# Minibinder mutations against a MerR family transcriptional regulator

The target is a MerR family transcriptional regulator from Acetobacteraceae.

Target sequence: MTDIQALSRSLGLAEAEIHRWVELRWLRPGGAPGGWVFQEMDVARVRLIVELRSLELDEEAMPVVLSLLDQLHATRRQLRLLQQAVEETAPEAVSARLRGLLAAED

Starting binder sequence: SEMVKQMKKVIKSLIKAAEKKIKKASSSSSSSSSSASSSSTSDIYRSMAYDLYYLLKILNNPDKRTEDQIEEVQIKLLEIILLLIEVSN

This is the structural model for those sequences.
């Protein structure tokens, strides 16, 4: 976890830019204004926004790209949780079959 | 639909970004910047721009595109975005 000042120094970003991205709903950190807490996921999202801005992406496109990537990450998380639940409760043959099917999707 | 409009906006923005990167790489080479790898990077951006134009062509043809093609465009678009992030780092 980190605060806005440490994040600003770490990434070379003005605090005002990070503040603006929270106001735009591109970032959703914990806490409240003046005391936001950035978890590892929030820090990764800031790095992503910086990388997308370095591509000079239009501001109108930024929330759409972030939404598409959020959907991808949510789907991958749900898949990982399903795989974990199957491996914890199912016979090994079922777990091996599932791992094989998921590898073929590549 | 609204999803198609949003994907078109993203594709157009990424094409502009890729074309700027191609132009910057050429300018940097002429100013005696360091490596031949900037030329190879420019080829990667050209390939991405070509792919993005192809995806845009699919989306601009509403009479012939299918739901499956729209889903394929979404997947390909995500792949290109992730590659652009990787190459830009």
């Amino acid at each position: 976890m980190t605060d806005i000042q440490a994040l600003s120094r770490s990434l070379g970003l003005a605090e005002a830019e990070i503040h603006r991205w929270v106001e735009l709903r591109w970032l959703r950190p914990g806490g409240a204004p003046g005391g936001w807490v950035f978890q590892e996921m929030d820090v990764a999202r800031v790095r992503l926004i910086v990388e997308l801005r370095s591509l000079e992406l239009d501001e109108e496109a930024m929330p759409v790209v972030l939404s598409l990537l959020d959907q991808l990450h949510a789907t991958r998380r749900q898949l990982r949780l399903l795989q974990q639940a199957v491996e914890e409760t199912a016979p090994e043959a079922v777990s091996a079959r599932l791992r094989g099917l998921l590898a073929a999707e590549d | 639909s609204e999803m198609v409009k949003q994907m078109k906006k993203v594709i157009k923005s990424l094409i502009k970004a890729a074309e700027k990167k191609i132009k910057k790489a050429s300018s940097s080479s002429s100013s005696s910047s360091s490596s031949a790898s900037s030329s190879s990077t420019s080829d990667i951006y050209r390939s991405m721009a070509y792919d993005l134009y192809y995806l845009l062509k699919i989306l601009n043809n509403p009479d012939k595109r299918t739901e499956d093609q729209i889903e394929e465009v979404q997947i390909k678009l995500l792949e290109i975005i992730l590659l652009l992030i990787e190459v830009s780092n």

All structures and effects on binding described here are computational predictions, not measurements.

## K24E + Q74M + S88E

This mutant is predicted to destabilize the complex relative to its parent (the best design so far, here the starting binder). It has no reliable docked structure. In the parent, K24 on helix 1 forms a salt bridge with target E56, while on helix 3, Q74 rests on target L68 and S88 grazes target L55. Reversing the charge at binder position 24 plausibly turns attraction into repulsion.

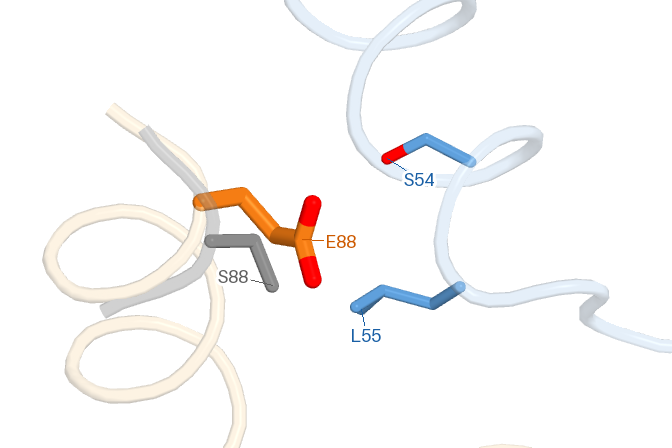
S88E near target S54 and L55, with the mutant overlaid on the parent's pose (old side chain gray, new one orange, target residues blue). Only one of the repeated predictions is pictured each time, with dashes for its possible hydrogen bonds; the text follows the consensus of the predictions, so the two can differ.

## L14F + L77F + I85Y

These aromatic substitutions are also predicted to destabilize the complex, and no dependable binding mode emerges. The parent's L14 lies against target L57, L77 brushes target L68, and I85 sits among target L48, E51 and L52. Rigid rings may be too bulky for spaces that suit aliphatic side chains.

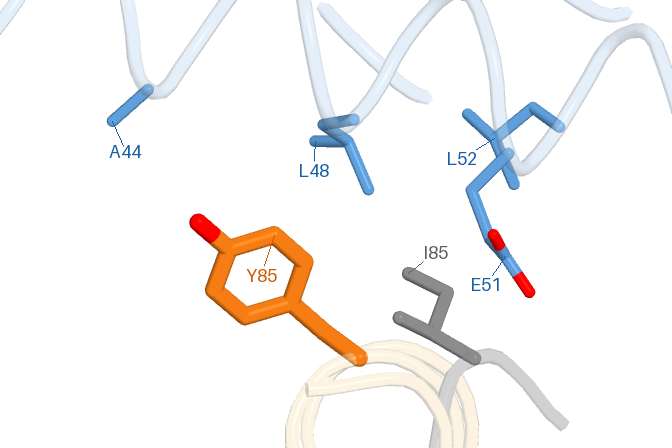
I85Y with target A44, L48, E51 and L52.

## K9R + S13N + A17G

These helix 1 mutations are predicted to stabilize the complex greatly, and the mutant becomes the parent. K9 hardly reaches target E60, whereas R9 forms salt bridges with both target D58 and E60, as its broad guanidinium group allows. N13 keeps serine's hydrogen bond to the target D58 backbone and shifts its packing from D58 to target E56 and L57.

G17 largely gives up alanine's contact with target L55, which binder L14 now picks up, and I85 loses target E51. Helix 1 may fit the target's loop more closely, but the credit cannot be divided among the mutations.

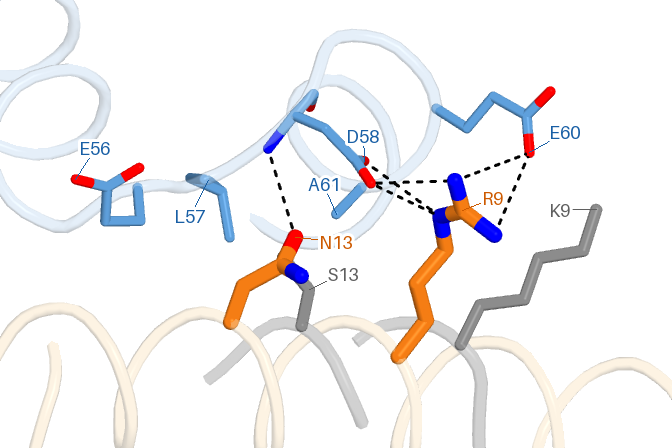
S13N and K9R with target E56, L57, D58, E60 and A61.

## K20L + Q74A + L82M

The prediction is a destabilized complex. L20 still lies against target E56 but cannot form lysine's salt bridge. A74 no longer reaches target L68, and M82 exchanges leucine's packing on target L72 for a glancing contact with target L69. Any of these losses could contribute.

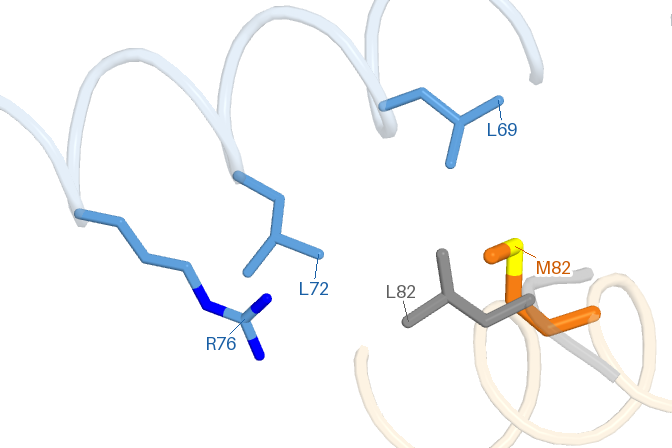
L82M with target L69, L72 and R76.

## M3E + K16R

This pair is predicted to stabilize the complex and is carried forward. Binder position 3 has no lasting target contact before or after, and R16, like K16, only skims target E56, so local contacts do not explain the gain. Elsewhere, binder M48 picks up target L55, L84 reaches target E51 and S88 meets target R47. Binder N13 loses target E56, and L78 loses target L69.

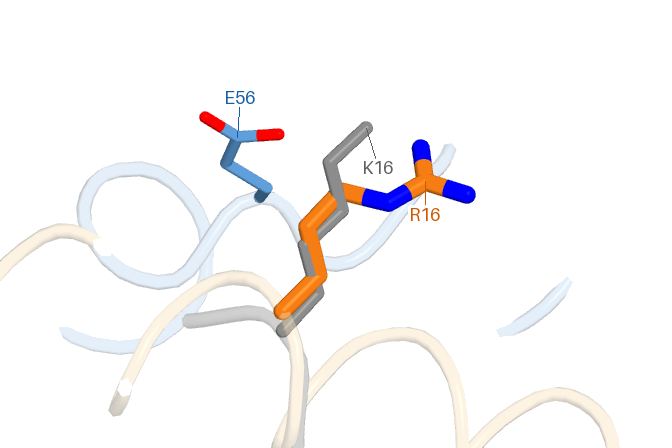
K16R beside target E56.

## R9S + K20R + I85V

Together, these mutations are predicted to destabilize the complex. S9 loses arginine's salt bridges to target D58 and E60, along with its packing on target E60 and A61. R20 preserves the bridge to target E56, while the shorter V85 keeps target L48 but loses target L69. Binder L14 and M48 also leave target L55. The missing charge at position 9 is a likely contributor.

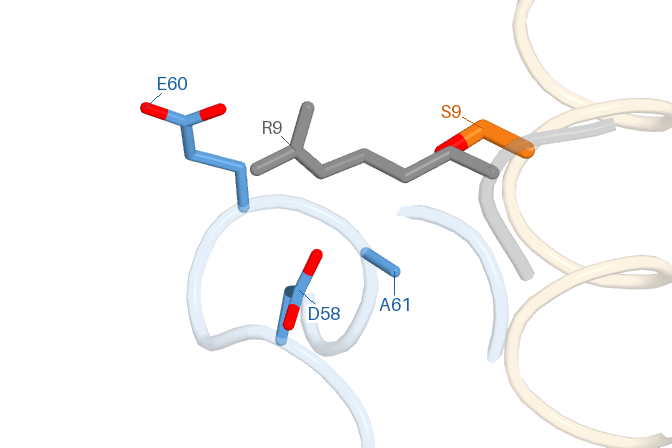
R9S with target D58, E60 and A61.

## K20R + L82D + S88G

A large destabilization is predicted. R20 again holds the bridge to target E56. D82 trades packing on target L72 for a salt bridge with target R76, and G88 loses most of serine's contact with target R47 and E51. Binder L14 comes away from target L55 and L57, and binder M48 from target L55. The new ion pair apparently cannot make up for the lost packing.

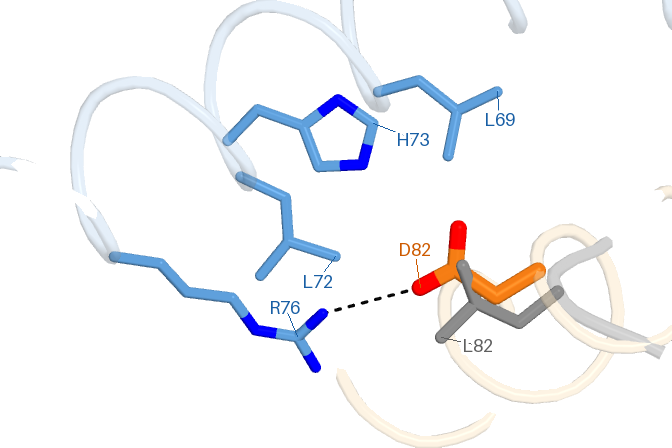
L82D with target L69, L72, H73 and R76.

## V10Y + L14V + I85L

This mutant is predicted to destabilize the complex severely, leaving its placement uncertain. In the parent, V10 nestles against target A61, V64 and V65, L14 against target L55 and L57, and I85 against target L48 and L69. Tyrosine may crowd the first site while valine underfills the second, suggesting that shape matters as well as hydrophobicity.

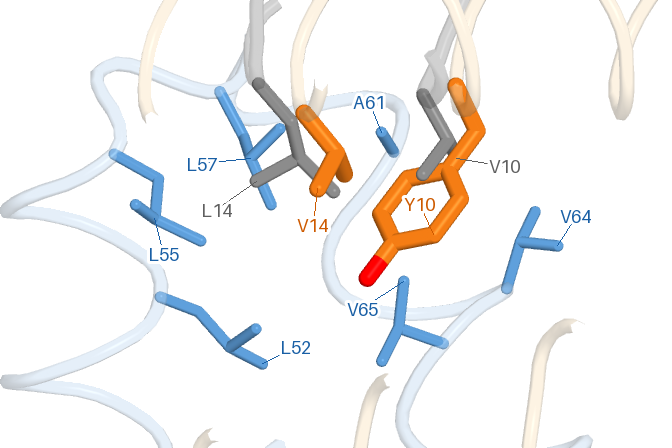
V10Y and L14V with target L52, L55, L57, A61, V64 and V65.

## M48S + N89H

The predicted effect is stabilizing, and this mutant becomes the parent. On binder helix 2, S48 gives up methionine's contact with target L55, and Y45 loses both its packing there and its hydrogen bond to target E51. At the binder's C terminus, H89 grazes target E51 where asparagine grazed target R47.

Binder R9 loses target A61, but N13 regains target E56, Q74 regains target L68, and L82 adds target L69. Releasing helix 2 may let the other helices settle better, though neither mutation is tested alone.

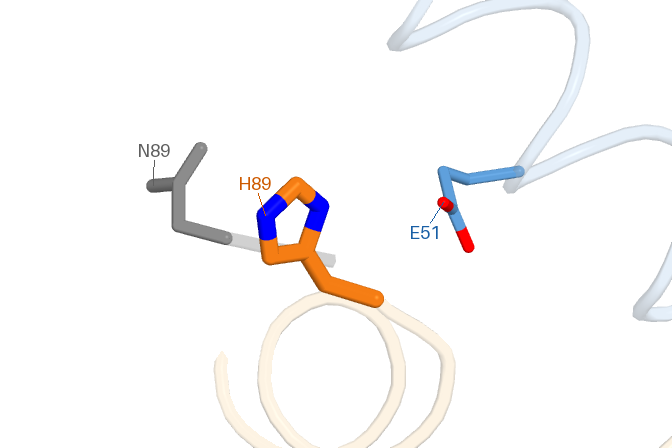
N89H beside target E51, with the parent overlaid on the mutant's pose.

## S31A + I75L

Predicted stability is essentially unchanged, so the parent stays. Neither binder position 31, in a loop, nor position 75, on helix 3, touches the target consistently before or after these conservative swaps.

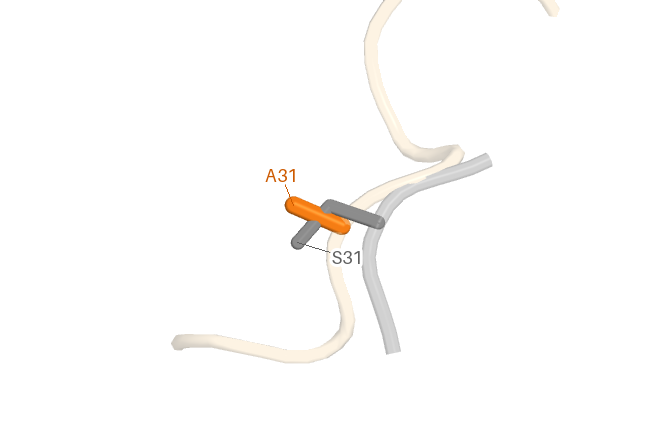
S31A, with no target residue close enough to be drawn.

## S26K + Y50K + Q74K

The added lysines leave the complex about as stable as before in the prediction, and are not kept. Binder positions 26 and 50 remain off the interface. K74 rests on target L68 as glutamine does, probably through the methylene groups that both side chains offer.

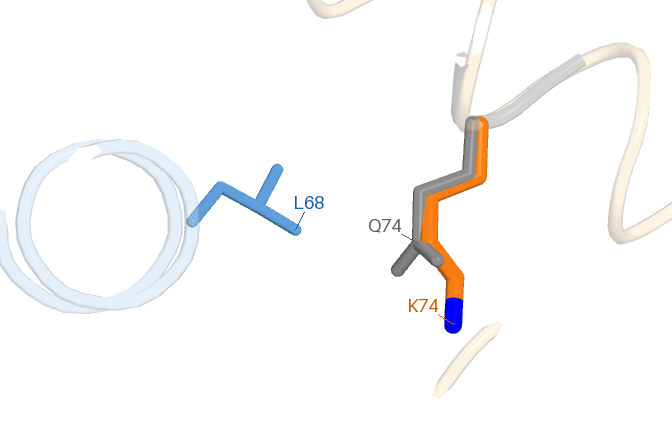
Q74K beside target L68.

## V10R + L84V

This pair is predicted to destabilize the complex sharply, with no trustworthy docked structure. R10 would push a long, charged side chain into the nonpolar patch of target A61, V64 and V65 that valine covers. V84 may also fall short of target L55, which the parent's leucine contacts.

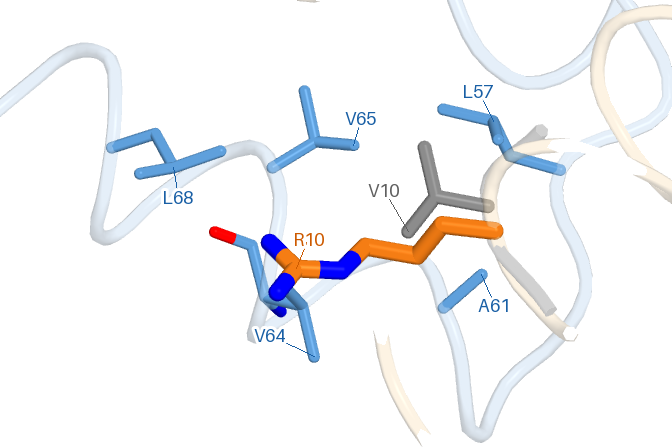
V10R with target L57, A61, V64, V65 and L68, the mutant overlaid on the parent's pose.

## K21H + A25S

No appreciable change in stability is predicted, and the parent is retained. On helix 1, K21 hydrogen-bonds to target S54 and lies against target S54 and L55. H21 loses that packing but bonds to the S54 backbone, which may be an adequate substitute. Binder position 25 makes no persistent contact either way.

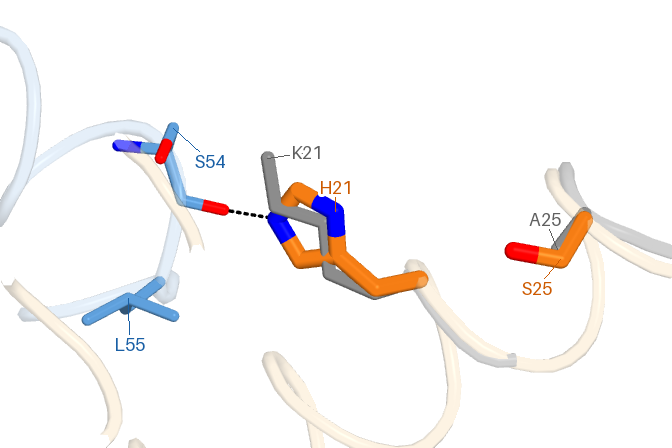
K21H and A25S with target S54 and L55.

## M7L + S27E

These helix 1 mutations are predicted to be roughly neutral and are not carried forward. L7 comes just within reach of target L68, where methionine has no stable contact, and position 27 stays clear of the target. Binder L78 and L82 both lose target L72, with little apparent cost.

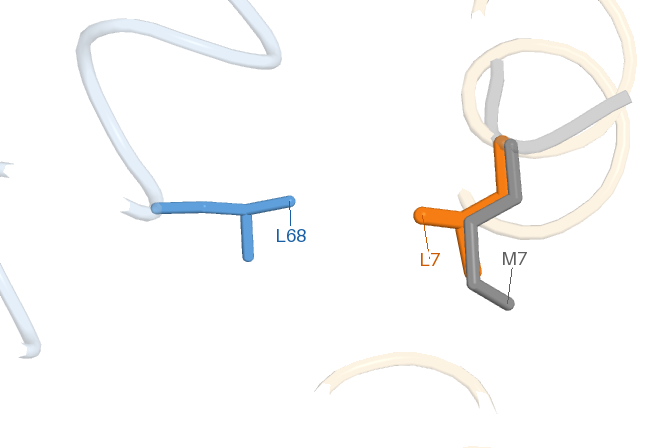
M7L beside target L68.

## G17S + S38N

The mutant is predicted to destabilize the complex. Where glycine only brushes target L55 and E56, S17 presses on L55 and hydrogen-bonds to the target backbone at S54 and L55. Binder position 38 stays off the interface. Binder K21 and S88 gain hydrogen bonds to target S54, but packing is lost between N13 and target E56, K21 and target S54, and I85 and target L48. Even a small side chain at position 17 may shift the fit enough to outweigh new bonds.

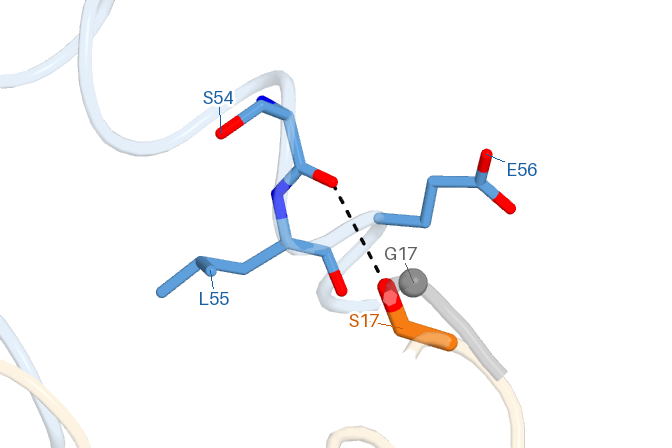
G17S with target S54, L55 and E56.

## N13Q + G17S

Here the predicted destabilization is large. Q13 keeps the hydrogen bond to the target D58 backbone and adds a bond to its side chain, but its packing moves from target E56 and L57 to L57 and D58. S17 again presses on target L55, now without the backbone bonds. Binder I85 swaps target L48 for E51, while K21 loses packing on target S54 and Q74 on target L68. Enlarging both residues plausibly displaces the binder.

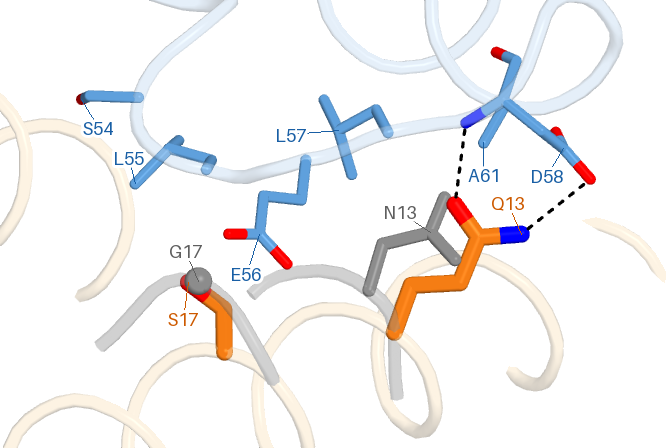
N13Q and G17S with target S54, L55, E56, L57, D58 and A61.

## L14Y + K20H

The complex is predicted to be strongly destabilized, and the binder's position is unresolved. Y14 would place a large ring and a hydroxyl where leucine fits against target L55 and L57. H20, shorter than lysine and mostly uncharged, is unlikely to maintain the salt bridge with target E56.

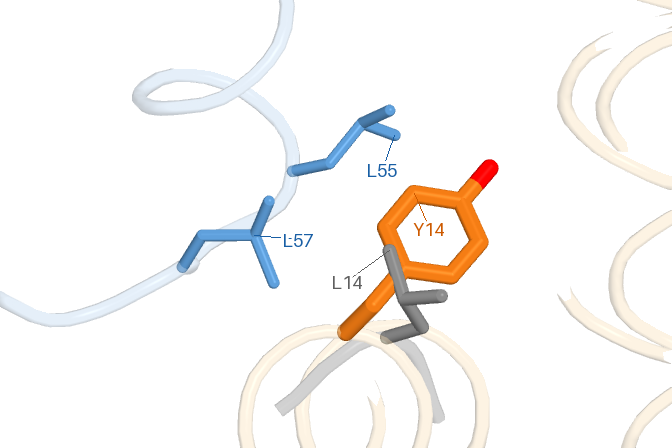
L14Y with target L55 and L57, the mutant overlaid on the parent's pose.

## L14K + I85V

This combination is predicted to destabilize the complex heavily, again without a reliable binding mode. K14 would bring a charge against target L55 and L57, and V85 trims the side chain that contacts target L48 and L52. Since an earlier I85V mutant still docks, the lysine is the stronger suspect.

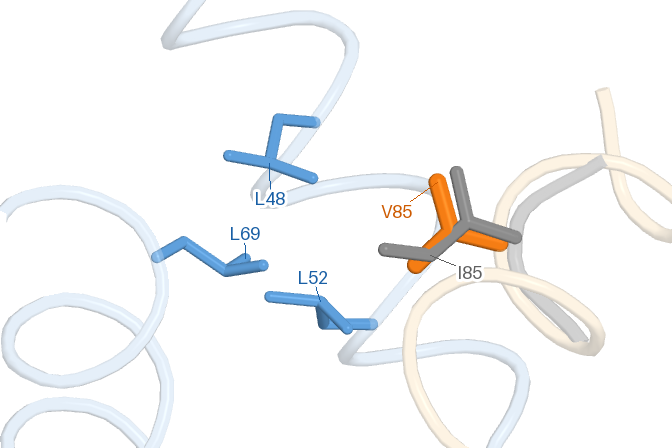
I85V with target L48, L52 and L69, the mutant overlaid on the parent's pose.

## L84F + I85V

Destabilization is predicted for this helix 3 pair. F84 lies on target L55 as leucine does, gaining no new partner. V85 retains target L48 but loses target L52, so the missing methyl group may leave a gap in the hydrophobic interface.

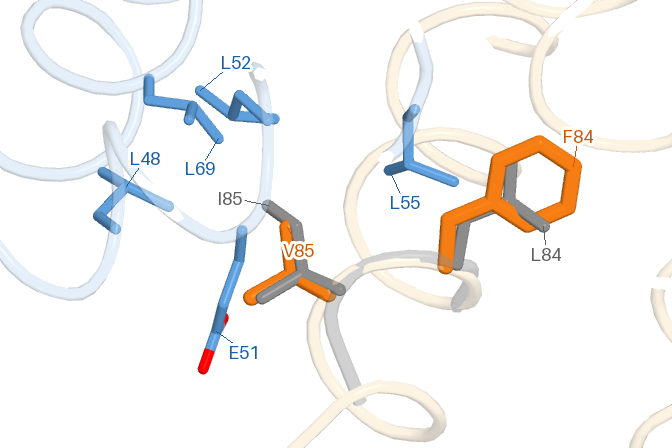
I85V and L84F with target L48, E51, L52, L55 and L69.

## The resulting design

The best design is the M48S + N89H mutant, which carries M3E + K9R + S13N + K16R + A17G + M48S + N89H in all. It is predicted, with a confidently modelled interface, to form a much more stable complex than the starting binder.

Final binder sequence: SEEVKQMKRVIKNLIRGAEKKIKKASSSSSSSSSSASSSSTSDIYRSSAYDLYYLLKILNNPDKRTEDQIEEVQIKLLEIILLLIEVSH

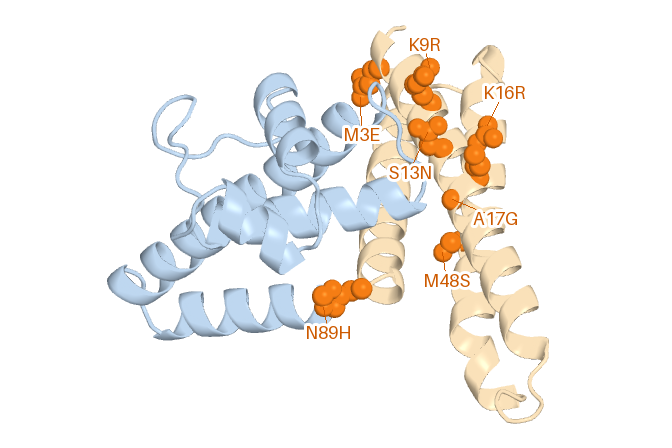
The whole final complex, with the target pale blue, the binder pale orange and side chains that differ from the start as orange spheres.

## What this target wants from a binder

The predictions favor well-fitted aliphatic side chains against the target's nonpolar helices. On binder helix 1, V10 covers target A61, V64 and V65, and L14 covers target L55 and L57. On helix 3, L78 and L82 meet target L72, with L82 also on target L69. Binder I81 meets target V65, L84 target L55, and I85 target L48 and L52. At the edges, binder Q6 rests on target V64, and either glutamine or lysine at position 74 on target L68.

Along the target's acidic loop, the predictions favor positive charge and compact neighbors. Binder R9 pairs with target D58 and E60, and K20 with target E56, which R16 also touches. N13 bonds to the target D58 backbone, glycine leaves room at position 17, and K21 supplies a hydrogen bond to target S54.

The predictions argue against rings or charges at binder positions 10 and 14, shortening L14 or I85, an acid at 82, enlarging N13 or G17, and removing the charge at 9 or 20. Each of these is tested only alongside other mutations, so individual effects remain inferences. Extra hydrogen bonds or salt bridges are not favored when they come at the expense of the hydrophobic fit.